User: A glutamate on a helix of the target touches neighbouring residues of this antibody Fv's light-chain CDR3. The target is a sporulation initiation factor Spo0A C-terminal domain-containing protein from Lachnospiraceae.

Target sequence: MTLEEVLMEVHYLKSYKGYPCLVSCVKRVVEDETRLCEIRKRVYLPVAEEQGIKLQNLEKNLRTVRDVFQMRGGIKMLEKHLGGKHEFFIYPRELIEALADCITNE

Starting Fv: VH: QVQLVESGGGVAQPGRSLRLSCAASGFEFSDYRMHWVRQAPGKGLEWVAGIRTDGGRKYYTDSVKGRFTISRDNSRSTLYLDINSLRAEDTAVYYCARRSGYFFRYYFDLWGLGTLVTVSS VL: DIQVTQSPSSLSAFVGDRVTITCRASQGIDFRLNWYQQKPGRAPKLLISSGFRLARGVPSRFTASGSGTHFTLTISSLQPEDFATYYCQQSLFRGPSAFGGGTKVDIK

Structure prediction before any mutation:
């Protein structure tokens, strides 16, 4: 299952400002999950540079993505694909990890 | 009551095969990823294998790849470990373990009592 | 794969002693370290999960801390029921998991 397919299930559109931010973050975690251990340095900062925005703006965009994803039933969708029960996301990194898990296992 | 109960252990000769079973009760088995962890007599814990909720993706420690097969039957709430080409170093107590901590970090919050496999010539 | 090394392999202590057990990871693992207790003839029991969170029913005399690659489990005042073997465990969200070699805590 592709990341595009997962995001389509919650109607998270490619036209949203957070879409490229989220996709690039998830891709970097899929390439090397140890990046989660220094996520600001090894994921957020490189993606902010790639997107031409400040790190603070990237982190703000990711918080908005987290909120929209949860509001549109994203937790239930991830439970469907990954199994188990899940609490709401406190941090955007938890969403990034869940999406990376979802697409690397299929 | 929430529990895991292993069975199928015993004494076997090298090169033989065994099937271990783990019966789950008191929770929705199909909601959880499951693992096998073993412990040789007088030794530490060694992770052996893990399986996703739908049985699709399976993971093994290097020393058992090609010889062991993890599987599950969600309709029977049962986890399996098929141990083929048994070796002396496979002698251990085998525990089934339930994975929790879903997205970010995982840990084993429920363990069975273990079943002993002894491989002797 | 990320290796974890646990020390000491064993120790002897009196009831009431403060005990510290160390786990080192071969590379940074964030807060992805769990601690388990195992009594002889029994299955392991979760003590502390990732992020230094006490499992339900675990006494507050158990604490964990760490940074980078260095992690500790501390028992502030050892009780008779705490004589057991303790294991640390690292796990990433996919791929193999690894346990430390264990630390046996005996009555002195």
């Amino acid at each position: 299952m592709t990341l595009e397919e997962v995001l389509m299930e919650v109607h998270y559109l490619k036209s949203y400002k957070g879409y490229p931010c989220l996709v690039s973050c998830v891709k970097r975690v899929v390439e090397d999950e140890t990046r989660l251990c220094e996520i600001r340095k090894r994921v957020y900062l490189p993606v902010a540079e790639e997107q031409g925005i400040k790190l603070q703006n990237l982190e703000k965009n990711l918080r908005t993505v987290r909120d929209v994803f949860q509001m549109r039933g994203g937790i239930k969708m991830l439970e469907k694909h990954l199994g188990g029960k899940h609490e709401f996301f406190i941090y955007p990194r938890e969403l990034i990890e869940a999406l990376a898990d979802c697409i690397t296992n299929e | 009551q929430v529990q895991l109960v292993e069975s199928g252990g015993g004494v076997a000769q090298p090169g033989r095969s065994l099937r271990l079973s783990c019966a789950a009760s008191g929770f929705e088995f199909s909601d959880y990823r499951m693992h096998w962890v073993r412990q040789a007599p007088g030794k530490g814990l060694e992770w052996v294998a893990g399986i996703r909720t739908d049985g699709g993706r399976k993971y093994y420690t290097d020393s058992v790849k090609g010889r062991f097969t993890i599987s599950r039957d969600n309709s029977r709430s049962t986890l399996y470990l098929d141990i083929n080409s048994l070796r002396a170093e496979d002698t251990a107590v085998y525990y089934c373990a339930r994975r929790s901590g879903y997205f970010f970090r995982y840990y084993f919050d429920l363990w069975g009592l273990g079943t002993l496999v002894t491989v002797s010539s | 794969d990320i290796q974890v090394t646990q020390s000491p392999s064993s120790l002897s202590a009196f009831v009431g002693d403060r005990v510290t057990i160390t786990c080192r990871a071969s590379q940074g693992i964030d807060f992805r370290l769990n601690w388990y207790q195992q009594k002889p003839g029994r299955a392991p029991k979760l003590l502390i999960s990732s992020g230094f969170r006490l499992a339900r029913g675990v006494p507050s005399r158990f604490t964990a801390s760490g940074s980078g690659t260095h992690f500790t489990l501390t028992i502030s005042s050892l009780q008779p029921e705490d004589f057991a073997t303790y294991y640390c465990q690292q796990s990433l969200f996919r791929g193999p998991s690894a346990f430390g070699g264990g630390t046996k805590v005996d009555i002195k």

How should I read the comparisons?

Advisor: Structures and outcomes alike come from a computational model judging predicted interfaces, not from measurement. Each candidate is compared with the working design, the best so far. Numbering runs sequentially along each chain.

User: What about heavy-chain Y102M with light-chain L92D?

Advisor: The tyrosine lies against target L82, G83, G84 and H86, the leucine against that glutamate, E33. The candidate ranks worse. Its placement is uncertain, though aspartate may repel E33.

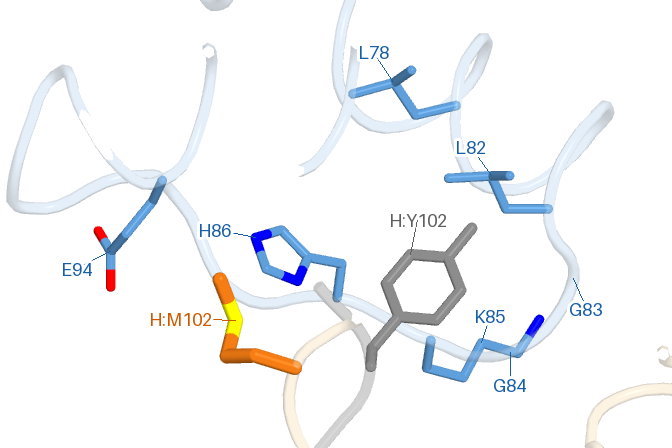
Heavy-chain Y102M overlaid on the earlier pose, with the old side chain gray, the new orange, and target residues including L82 and H86 blue. Here and below, any dashes link polar atoms that lie close in one sampled model; the text goes by what most predictions agree on, which may be fewer bonds.

User: And heavy-chain R52L with light-chain R94D?

Advisor: R52 grazes target H81, L82 and D101; R94 touches target T104 and salt-bridges E33. The modelled interface deteriorates, leaving no dependable pose. Charge reversal beside E33 is a plausible cause.

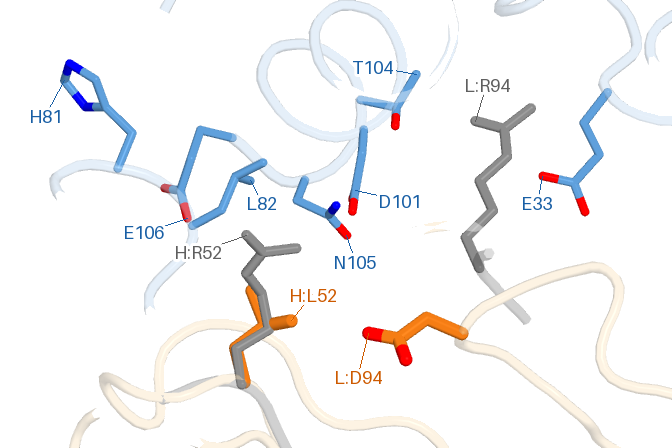
Light-chain R94D and heavy-chain R52L overlaid on the earlier pose, with target E33 and D101.

User: Heavy-chain R52S/Y102N/F104Y?

Advisor: Besides the R52 and Y102 contacts, this involves F104, which rests on target R93, E94 and E97. It scores below the working design. Without reliable contacts, the cause stays open.

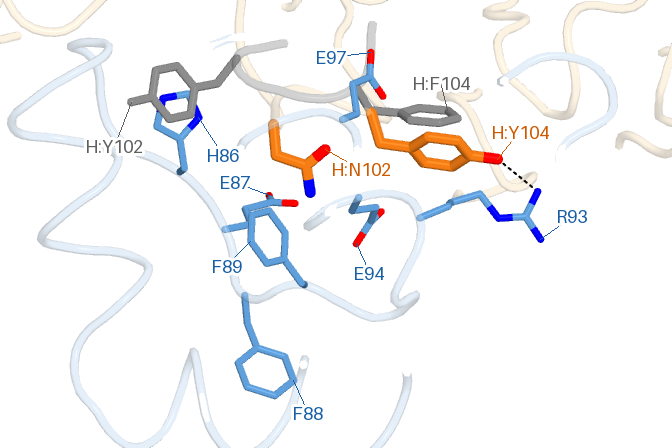
Heavy-chain Y102N/F104Y with target H86, F89 and E94.

User: What does light-chain F93Y/R94I do?

Advisor: F93 sits among target V29, E33, L36, A100 and D101, while R94 pairs with E33. The candidate ranks worse and cannot be placed confidently. Isoleucine cannot form that salt bridge, which may contribute.

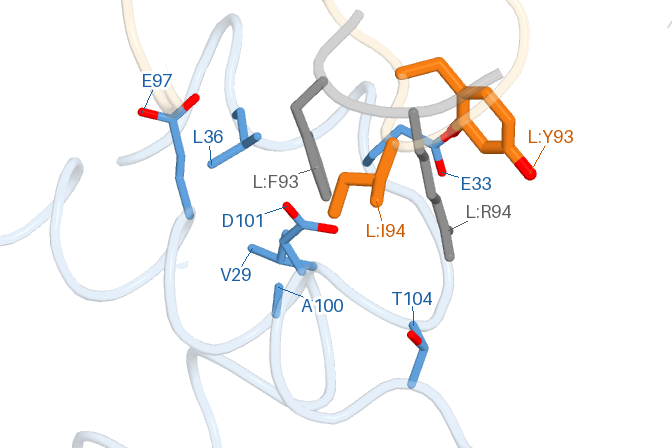
Light-chain F93Y/R94I with target V29, E33 and T104.

User: And heavy-chain D31N/R33N?

Advisor: D31 salt-bridges target K85 and shares a backbone hydrogen bond with G84; R33 salt-bridges target D101. The modelled interface deteriorates. The new geometry is unclear, but neutralizing both side chains presumably sacrifices their charge pairing.

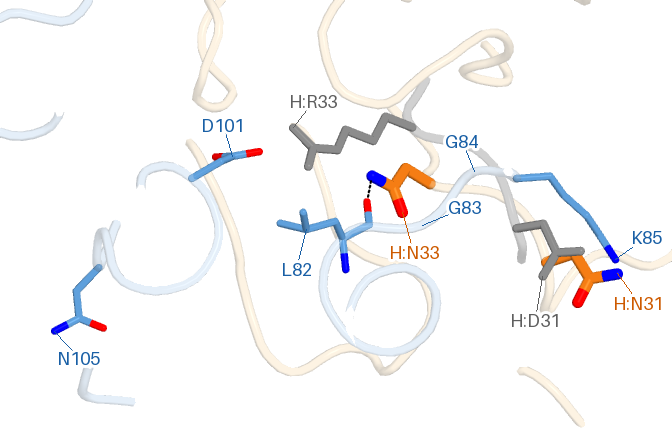
Heavy-chain D31N/R33N with target K85 and D101.

User: Light-chain Q27E/D30E?

Advisor: Q27 brushes target T34, and D30 touches target C37 and salt-bridges R93. The ranking holds about level, so the starting design stays. Light-chain E27 makes no lasting contact, while E30 leaves C37 but keeps the bridge, perhaps explaining the tolerance.

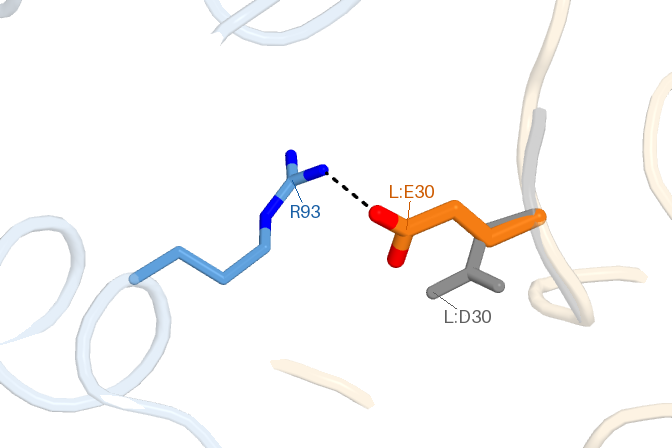
Light-chain D30E with target R93, the old binder overlaid on the new pose.

User: How about heavy-chain Y59H/F104L?

Advisor: Y59 has no stable partner, and F104 meets target R93, E94 and E97. The candidate scores about the same and is not kept. Histidine also finds no partner; leucine still covers E94 and E97, so a smaller hydrophobe seems adequate here.

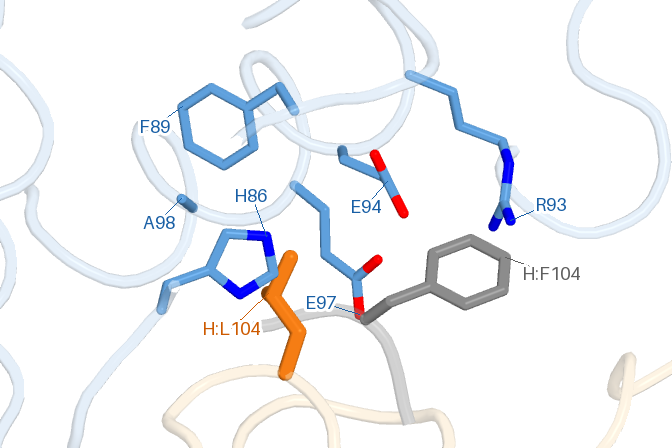
Heavy-chain F104L with target R93, E94 and E97.

User: Heavy-chain R99G with light-chain L92K?

Advisor: R99 skims target D101, and L92 leans on target E33. This ranks worse, with no trustworthy pose. Glycine might loosen the heavy-chain loop, but neither replacement is tested alone.

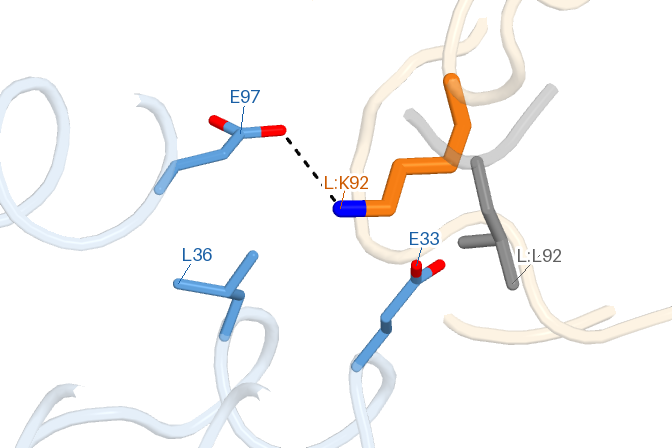
Light-chain L92K with target E33, L36 and E97.

User: And heavy-chain D31G/R52K/Y102F?

Advisor: D31 engages target G84 and K85, R52 grazes target H81, L82 and D101, and Y102 covers target L82 to G84 and H86. The modelled interface is about unchanged, and nothing carries forward. Glycine keeps the backbone bond without the salt bridge, lysine brushes H81, and phenylalanine meets H86 and F89. Light-chain L92 gains target T34. The K85 bridge looks dispensable in this combination.

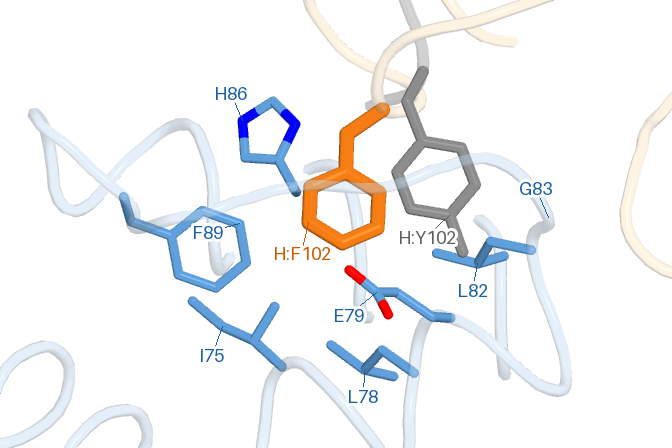
Heavy-chain Y102F with target L82, H86 and F89.

User: What of light-chain S91E/L92Y?

Advisor: S91 has no persistent contact, and L92 touches target E33. The candidate ranks better and becomes the working design. Tyrosine spans target E33 and T34, while the new glutamate stays unengaged. Heavy-chain F103 trades target A98 for E79, heavy-chain F104 gains H86 and F89, and heavy-chain Y102 loses H86. The broader ring or this resettling may help, though the replacements' effects cannot be separated.

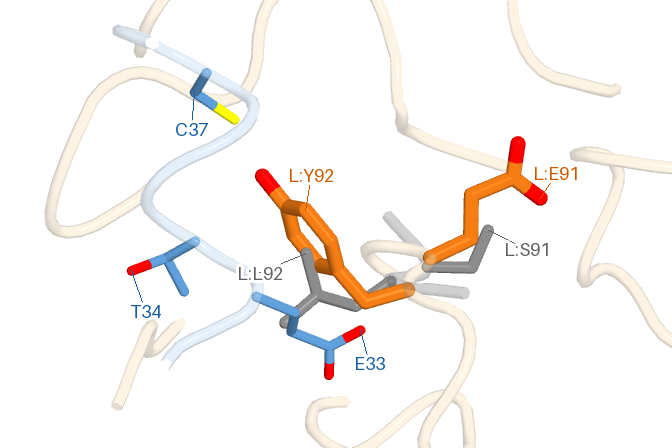
Light-chain S91E/L92Y with target E33, T34 and C37.

User: Heavy-chain D31L with light-chain F93K?

Advisor: D31 now only grazes target G83 and G84. F93 contacts target V29, E33, A100 and D101, its backbone hydrogen-bonding to E33. The candidate scores far below the working design. No reliable pose emerges to explain why.

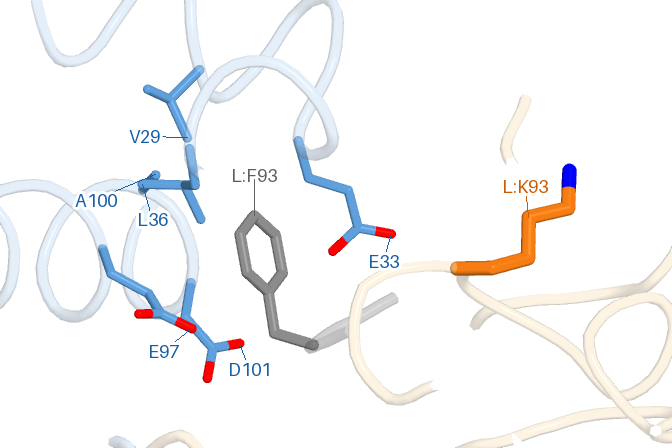
Light-chain F93K overlaid on the earlier pose, with target V29, E33 and A100.

User: Light-chain R94K alone?

Advisor: The arginine rests on target E33 and hydrogen-bonds to the V30 backbone. The ranking hardly moves, so arginine stays. Lysine preserves both contacts and adds target T104, suggesting either long, positive side chain serves.

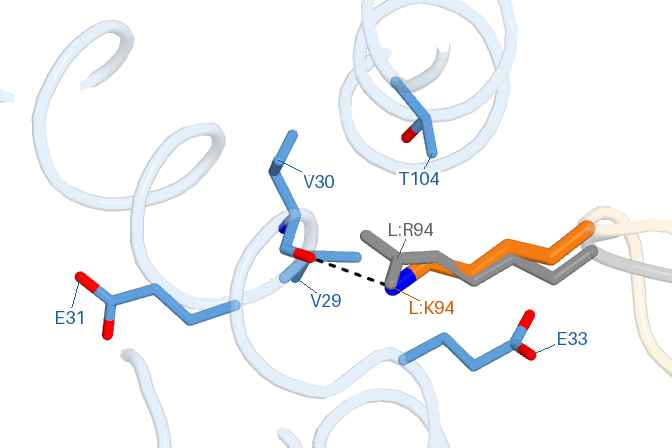
Light-chain R94K with target V30, E33 and T104.

User: And heavy-chain T53I?

Advisor: Threonine only just reaches target K80, H81, L82 and G83. The modelled interface improves greatly, and this replacement carries forward. Isoleucine settles against H81, L82 and G83, probably because its larger, nonpolar side chain fills space that threonine leaves open.

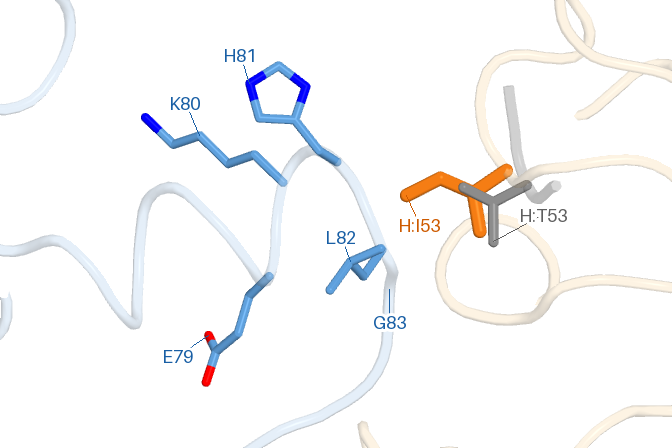
Heavy-chain T53I with target H81, L82 and G83.

User: Heavy-chain Y102S with light-chain D30G?

Advisor: Y102 by now merely brushes target K85; D30 still touches target C37 and pairs with R93. The candidate scores above the working design and replaces it. Serine makes no consistent contact, glycine skims C37, and heavy-chain G101 loses a backbone bond to target K85. These losses do not explain the gain.

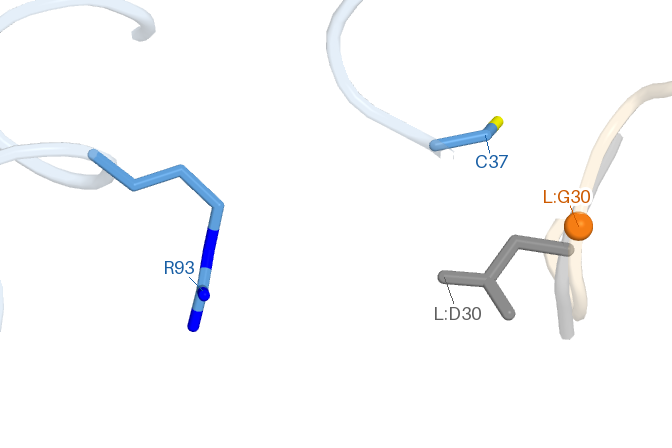
Light-chain D30G with target C37 and R93.

User: What about heavy-chain F103S/F104W?

Advisor: F103 nestles among target L78, E79, L82, H86 and F89, and F104 against target H86, F89, E94, E97 and A98. The modelled interface deteriorates sharply, and the pose is unresolved. Serine may leave a hydrophobic patch uncovered, or tryptophan may crowd it.

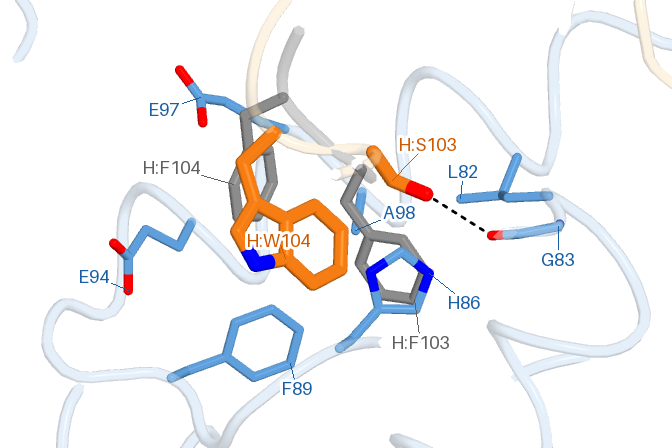
Heavy-chain F103S/F104W with target L82, H86, F89 and E97.

User: Heavy-chain Y106K with light-chain I29F/F93R?

Advisor: Y106 hydrogen-bonds to target E97, and I29 grazes target C37. F93 contacts target V29, E33, A100, D101 and T104. The candidate ranks better and is kept. Lysine salt-bridges E33, the new phenylalanine covers E33, T34 and C37, and arginine retains only the backbone bond to E33. Gains around that glutamate plausibly outweigh the lost packing, though no single replacement can be credited.

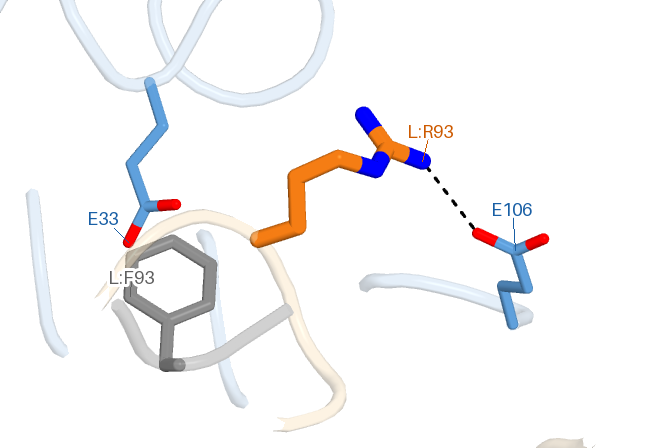
Light-chain F93R with target E33 and E106, the old binder overlaid on the new pose.

User: Which design is best overall?

Advisor: The one carrying heavy-chain T53I/Y102S/Y106K and light-chain I29F/D30G/S91E/L92Y/F93R. It ranks far better than the start, with a confidently predicted interface.

Its sequence: VH: QVQLVESGGGVAQPGRSLRLSCAASGFEFSDYRMHWVRQAPGKGLEWVAGIRIDGGRKYYTDSVKGRFTISRDNSRSTLYLDINSLRAEDTAVYYCARRSGSFFRKYFDLWGLGTLVTVSS VL: DIQVTQSPSSLSAFVGDRVTITCRASQGFGFRLNWYQQKPGRAPKLLISSGFRLARGVPSRFTASGSGTHFTLTISSLQPEDFATYYCQQEYRRGPSAFGGGTKVDIK

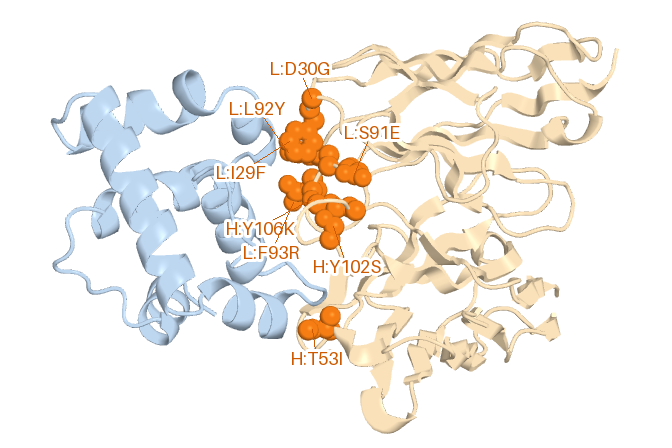
The whole final complex, target pale blue and binder pale orange, with side chains differing from the start as orange spheres.

User: What does this target want from a binder?

Advisor: The predictions favor hydrophobic packing flanked by positive charge. Isoleucine at heavy-chain 53, against target H81 to G83, has the clearest support. Heavy-chain F103 and F104 cover the patch around target L82, H86 and F89, although leucine at 104 is tolerated in an earlier setting. Light-chain F29 lays a ring over target E33, T34 and C37.

The target's acids take basic partners: heavy-chain R33 and R52 for D101, light-chain R32 for E97, and heavy-chain K106 for E33. Heavy-chain R57 and Y59 add hydrogen bonds to the target's C-terminal backbone, while heavy-chain 102 and light-chain 30 can be small.

The cautions come from combined replacements, so they are less certain. The predictions disfavor acids at light-chain 92 or 94, losing the positive charge at heavy-chain 33 or light-chain 94, and exchanging the heavy-chain phenylalanine pair for serine and tryptophan.